User: An exposed phenylalanine marks this site on a KTSC domain-containing protein from a marine sediment metagenome. How does my nanobody meet it?
Target: MAKFVPVVSAAMTAIKFERETGRLVVQFGEDSFYEYDGVSNEVVLDVLFADSIGSAFSALVKRGGFAFRKIPAAQA
Starting nanobody: QVQLVESGGGLVQAGGSLRLSCAASGRTDSTYVTGWFRQAPGKEREFVAAILWIFDSTYYADSVKGRFTISRDNAKNTVYLQMNSLKPEDTAVYYCAAARSFGGRKKAGKWDYWGQGTQVTVSS

The predicted pose of the binder on its target:
Amino acid sequence: MAKFVPVVSAAMTAIKFERETGRLVVQFGEDSFYEYDGVSNEVVLDVLFADSIGSAFSALVKRGGFAFRKIPAAQA
Amino acid sequence: QVQLVESGGGLVQAGGSLRLSCAASGRTDSTYVTGWFRQAPGKEREFVAAILWIFDSTYYADSVKGRFTISRDNAKNTVYLQMNSLKPEDTAVYYCAAARSFGGRKKAGKWDYWGQGTQVTVSS
């Protein structure tokens, strides 16, 4: 099972990535979770190794054309 | 805390191979990424490779792609760097590092734990 990994970012607190499905879950603050579909491992690595995780996430995931939705913490 | 100990450095001819080891001990369950940096004399410490054991993924600097392979043995709490097709430019002290979070992972100042380093010297 994938688990959340903390990140250093102004807005993002943690991420969880399921490599087999491309499911990316992003935590903002304490209780806000967003689920992105079909994100490649390469995109996730580019975000994680960027100088700014927040900026890379915005450019590569948020503006990347992936289907997404806000989800409750229980489904995260 | 986490202790990291590198081994496997040495003198090797160009074109040769070495395998570096990084043995971790202590509270290793709080680290999510292990990586290697290197520092040649008079130069800044530079990123070489990382393994994100939680995602089972690897990431490499462009200068080593295709020549170096990072891997892990969870039973031994050990990360390896297999270095093939070595060049004199690979001569450096190689440092193992680990981090508790992600952010700026190519920058040495963003890693939480460091080993003491192992010397790799590649002769022509």

Expert: That is target F49, on a helix beside L45 and L48, surrounded by the binder's F47, A50, L52, Y59, R105 and K106. The binder's CDR2 also reaches target R19, while CDR3 runs along target V5 to V8. Numbering is sequential along each chain, not an antibody scheme. All structures and effects here are computed by comparing predicted interfaces, not measured.

User: With that nanobody as the baseline, is the F55D/F102I mutant predicted to bind more strongly?

Expert: No, it is predicted to be weaker. In CDR2, D55 forms a salt bridge with target R19 but gives up the phenylalanine's contacts with target I15, F17 and L48. In CDR3, I102 keeps that position's contacts. The new charge pair may not repay the lost hydrophobic packing.

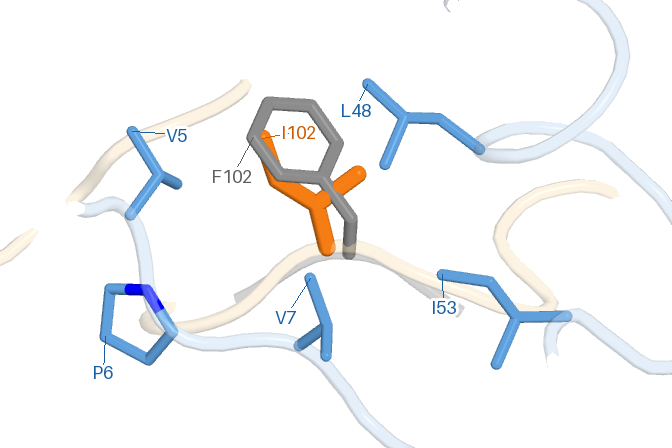
F102I near target V5, P6 and L48, with the old side chain gray, the new one orange and target residues blue. Each close-up shows one of several predicted models, with close polar atoms joined by dashes; the description keeps to bonds found in a majority of the models.

User: Should R105L/K107R be considered a downgrade?

Expert: No, it is a large predicted upgrade and becomes the baseline. In CDR3, leucine replaces a charged side chain against target F49, while R107 makes a salt bridge with target D51, which lysine only grazed. Both suit their partners, so either could be responsible.

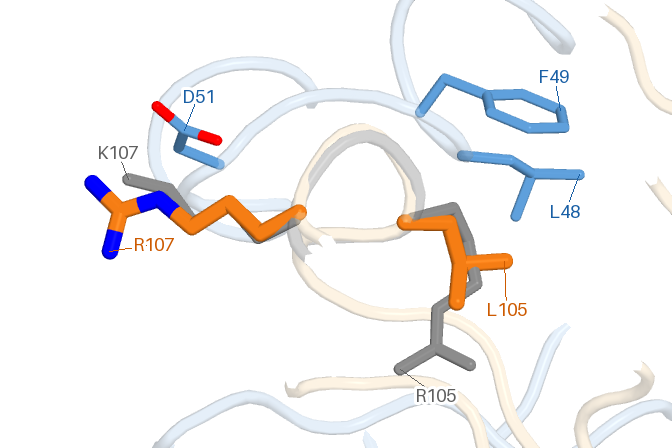
R105L and K107R beside target L48, F49 and D51.

User: What's the verdict on F102Y/K106M?

Expert: Unfavourable, with weaker predicted binding. Y102 preserves the phenylalanine's contacts, and M106 in CDR3 sits more closely against target F49 than lysine does. The contacts don't explain the drop.

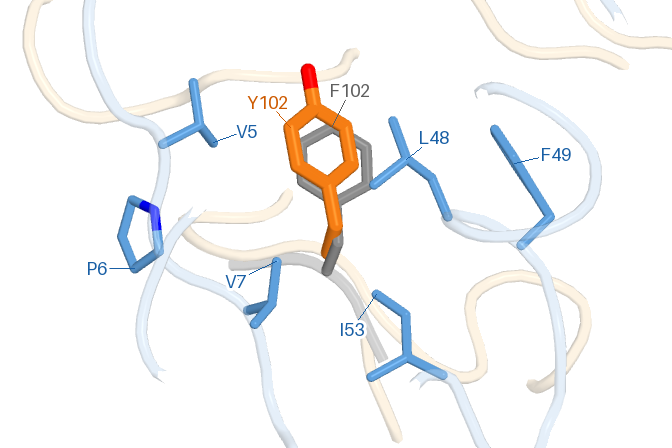
F102Y among target V5, P6 and L48.

User: How does predicted affinity change with F55T/W111Y?

Expert: It falls sharply. T55 loses the ring's contacts with target F17 and L48 and the backbone hydrogen bond to target R19. Y111 in CDR3 merely brushes target F49, apparently little compensation here.

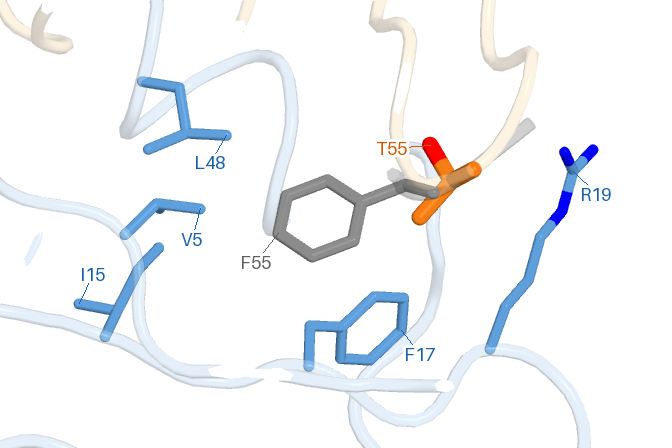
F55T near target F17, R19 and L48.

User: Is V33T/F102N a stronger binder in the predictions?

Expert: No, it is predicted to be much weaker. N102 hydrogen-bonds to the backbone of target P6 but abandons target V5 and L48, a greasy patch that probably suits a small amide poorly. In CDR1, T33 loses valine's faint touch on target F49.

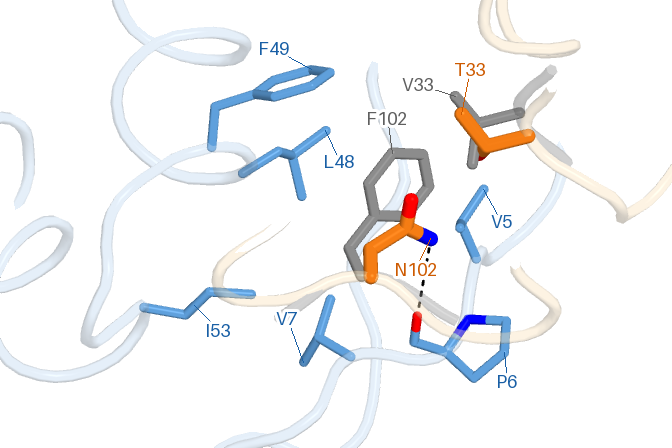
F102N and V33T with target V5, P6, L48 and F49.

User: Would F55Y/G103I be a step down from the baseline?

Expert: Yes, a predicted downgrade. Y55 keeps the backbone bond to target R19 but leaves target F17 and L48. I103 reaches target V8, while binder G104 loses its backbone bond to target A50, so bulk replacing glycine may disturb CDR3.

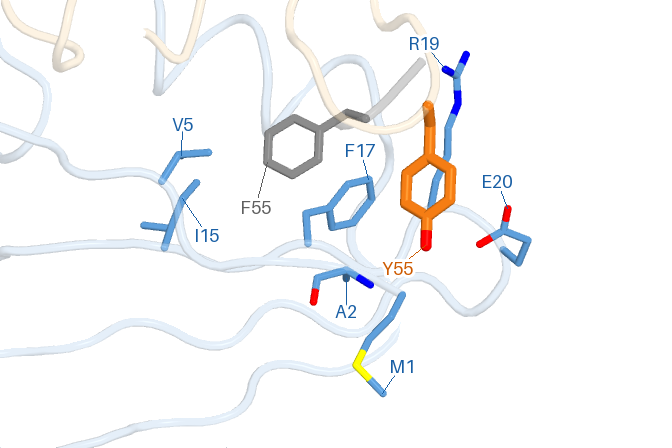
F55Y near target I15, F17 and R19.

User: Your verdict on K106W/R107H?

Expert: Unfavourable: modelled binding weakens. W106 rests against target F49, but H107 offers target D51 a hydrogen bond in place of a salt bridge. A mostly neutral histidine may suit that carboxylate less well.

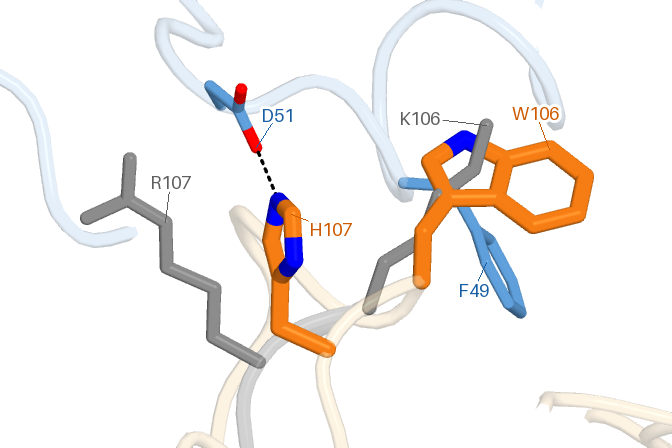
R107H and K106W beside target F49 and D51.

User: Describe the change in predicted affinity from V33M/K106F.

Expert: Predicted affinity drops steeply. M33 loses the light touch on target F49, while F106 presses closer to it and new hydrogen bonds appear elsewhere. These contacts don't account for the loss.

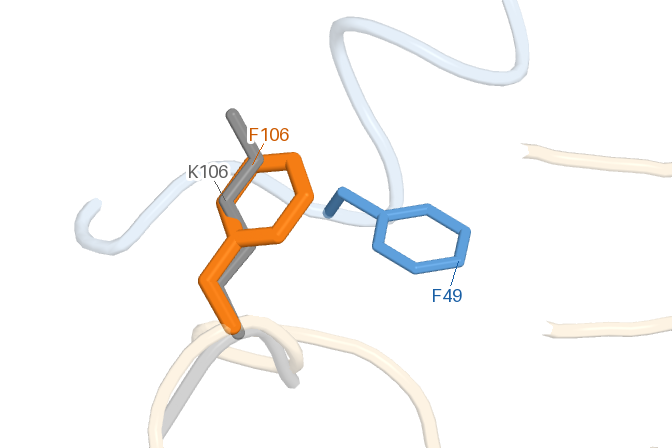
K106F beside target F49.

User: Is F55T/F102Y expected to bind more strongly?

Expert: Yes, it is predicted to be stronger and becomes the baseline. T55 gives up target F17 and L48 but lies against target R19, keeping the backbone bond. Y102 holds its position's contacts and adds target I15. Each edit appeared earlier in a losing mutant, so partners matter; perhaps the smaller threonine makes room for tyrosine.

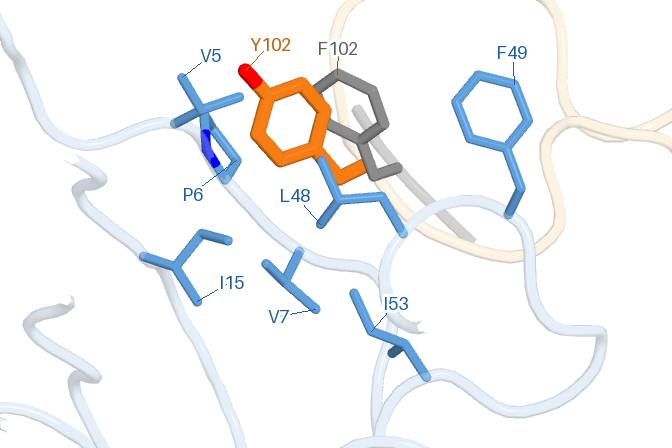
F102Y among target V5, P6, I15 and L48.

User: Does Y59F/S101M count as a downgrade?

Expert: Yes, a large predicted one. F59 in CDR2 still covers target L45 and F49, and M101 in CDR3 extends from target P6 to V7 and V8. However, binder Y32 and I54 lose target K3, and T55 no longer rests on target R19, suggesting a shifted fit.

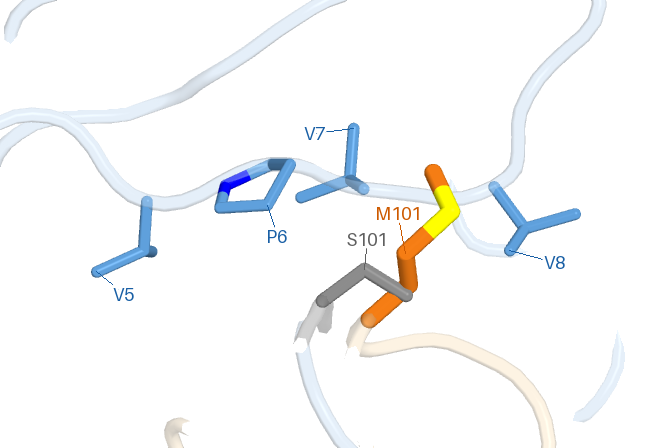
S101M along target V5 to V8.

User: What's the call on Y102V/G104W?

Expert: Very unfavourable, with far weaker predicted binding. V102 trades target I15 for V7. W104 meets target V8, D51 and S52 but loses glycine's backbone bond to target A50. Binder L52 and Y59 also leave target L45, so the bulky ring may push the binder out of position.

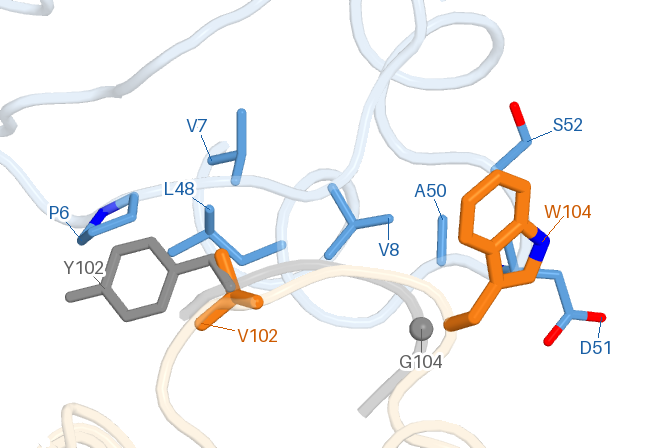
Y102V and G104W near target V7, V8, A50 and D51.

User: What happens to predicted affinity with W53L/W111Y?

Expert: It rises, and this mutant becomes the baseline. Neither tryptophan has a steady target contact, nor does L53 in CDR2, and Y111 only skims target F49. The effect looks indirect: binder G104 and L105 gain backbone bonds to target L48, although Y102 loses target I15 and its bond to V8.

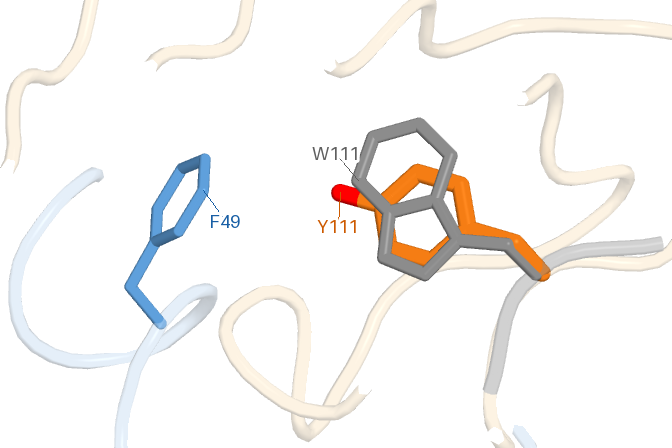
W111Y near target F49.

User: Is L52V/D56R a stronger binder, as modelled?

Expert: No, it is predicted to be far weaker. In CDR2, the shorter V52 hardly reaches target L45 and F49, which leucine fits against. R56, like aspartate, only grazes target R19 but brings a like charge. Either could hurt.

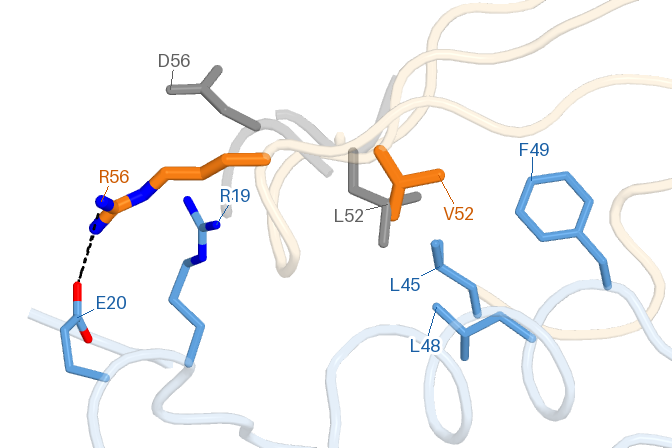
L52V and D56R near target R19, L45 and F49.

User: Should L105R/K110E be seen as a downgrade?

Expert: Yes, a severe one in the predictions, with no reliable binding pose to inspect. In the baseline, L105 lies against target L48 and F49, while K110 in CDR3 just brushes target V8. Putting charge on that hydrophobic pair is a plausible cause.

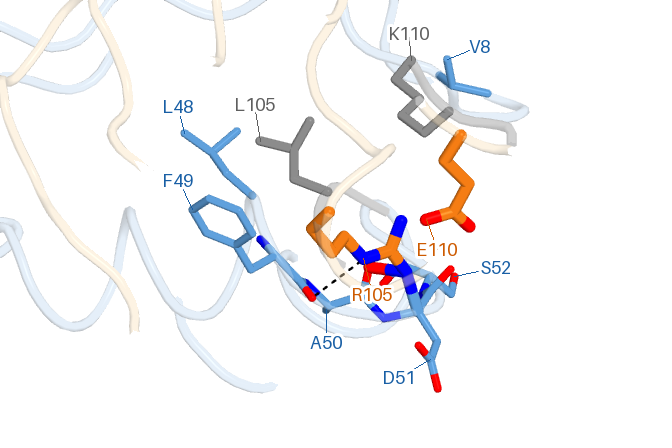
L105R and K110E with target V8, L48 and F49.

User: And the verdict on S57Y/Y59A?

Expert: Unfavourable, as predicted binding weakens. In CDR2, Y57 adds contact with target F17 and keeps the hydrogen bond to N41, but loses serine's bond to R19. A59 still touches target F49, yet it and binder L52 lose target L45, probably leaving the helix less well covered.

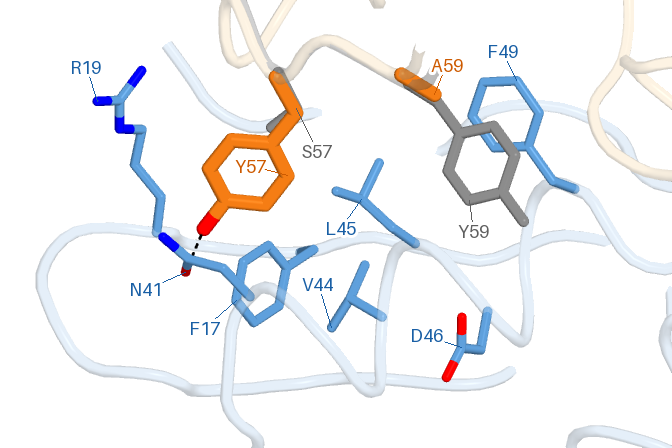
S57Y and Y59A near target R19, N41, L45 and F49.

User: Describe the predicted effect of Y102F/L105R on affinity.

Expert: It falls a long way, and the pose is again too uncertain to read. F102 removes only a hydroxyl near target V5 and L48. Suspicion falls on R105, common to both uncertain poses, although the starting design accommodates it.

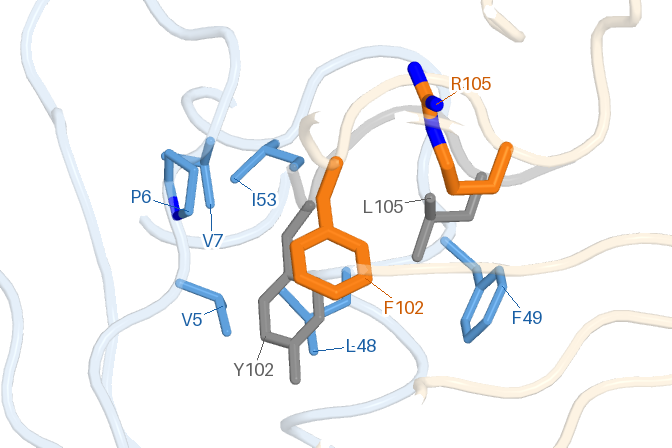
Y102F and L105R with target V5, L48 and F49.

User: Is Y102I/Y111I predicted to be stronger?

Expert: No, its predicted binding is much weaker. I102 retains target V5 and L48, while I111 loses the faint contact with target F49. Binder Y32 and I54 slip off target K3, and G104 loses its bond to target L48. The aromatic rings may help position the loops.

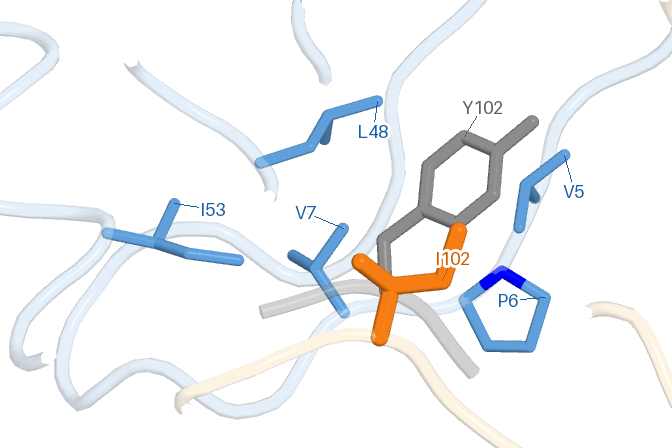
Y102I among target V5, P6 and L48.

User: Is D56Q/L105N a downgrade from the baseline?

Expert: Yes, it is predicted to be one. Q56 remains at the fringe of target R19. N105 keeps target F49 and the backbone bond to L48 but loses leucine's packing against L48, consistent with a preference for a nonpolar side chain.

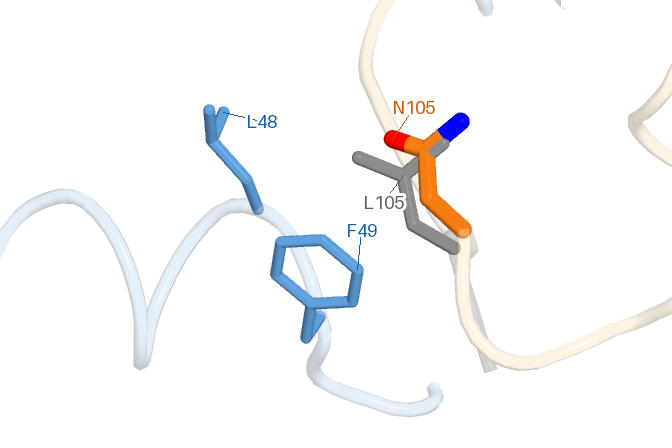
L105N beside target L48 and F49.

User: What's the verdict on S57H/G103V?

Expert: Strongly unfavourable for predicted binding. H57 gains target F17 but loses the hydrogen bond to R19. V103 reaches target V8, while binder G104 loses its bond to target L48, and binder L52 and Y59 leave target L45. Larger side chains may crowd both spots.

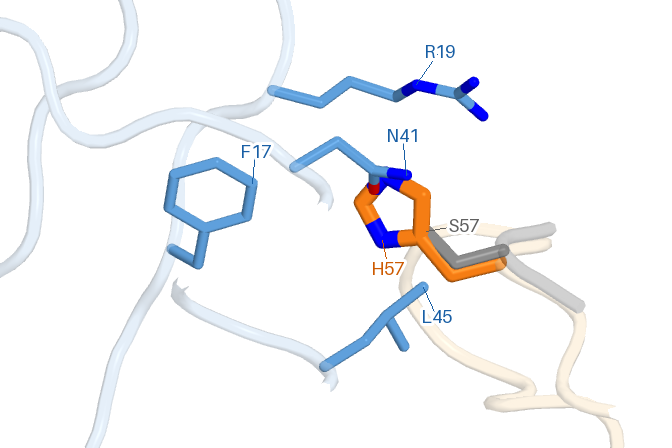
S57H among target F17, R19, N41 and L45.

User: Which design is best overall, and what does this target want?

Expert: The best carries W53L/F55T/F102Y/R105L/K107R/W111Y. It is predicted to bind far better than the start, with a confidently modelled interface.
Final nanobody: QVQLVESGGGLVQAGGSLRLSCAASGRTDSTYVTGWFRQAPGKEREFVAAILLITDSTYYADSVKGRFTISRDNAKNTVYLQMNSLKPEDTAVYYCAAARSYGGLKRAGKYDYWGQGTQVTVSS

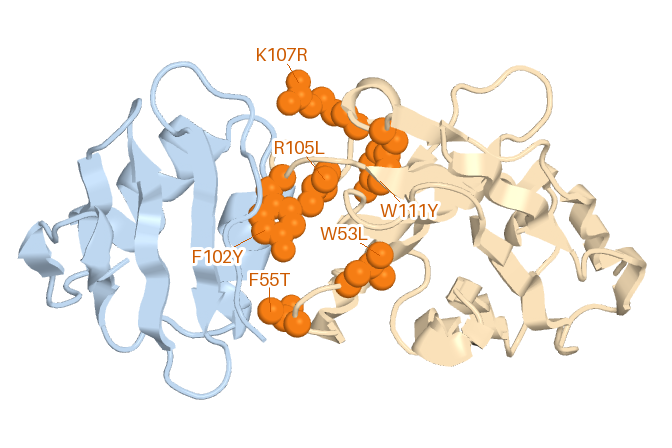
The final complex, with the target pale blue, the binder pale orange and side chains that differ from the start as orange spheres.

The predictions favor hydrophobic cover for target L45, L48 and F49, supplied by binder F47, A50, L52, Y59 and L105. They favor an aromatic at binder 102 against target V5 and L48, with tyrosine succeeding alongside T55, and glycines at 103 and 104, where CDR3 approaches the target backbone. At the polar edges, they favor a small S57 bonding to target R19 and N41, and R107 near target D51, whose backbone it hydrogen-bonds in the final model.

Edits came in pairs, so individual preferences remain inferences. The predictions argue against charged or polar residues at binder 105, shortening 52 or 59, and adding bulk at 57, 101, 103, 104 or 106 just to gain contacts.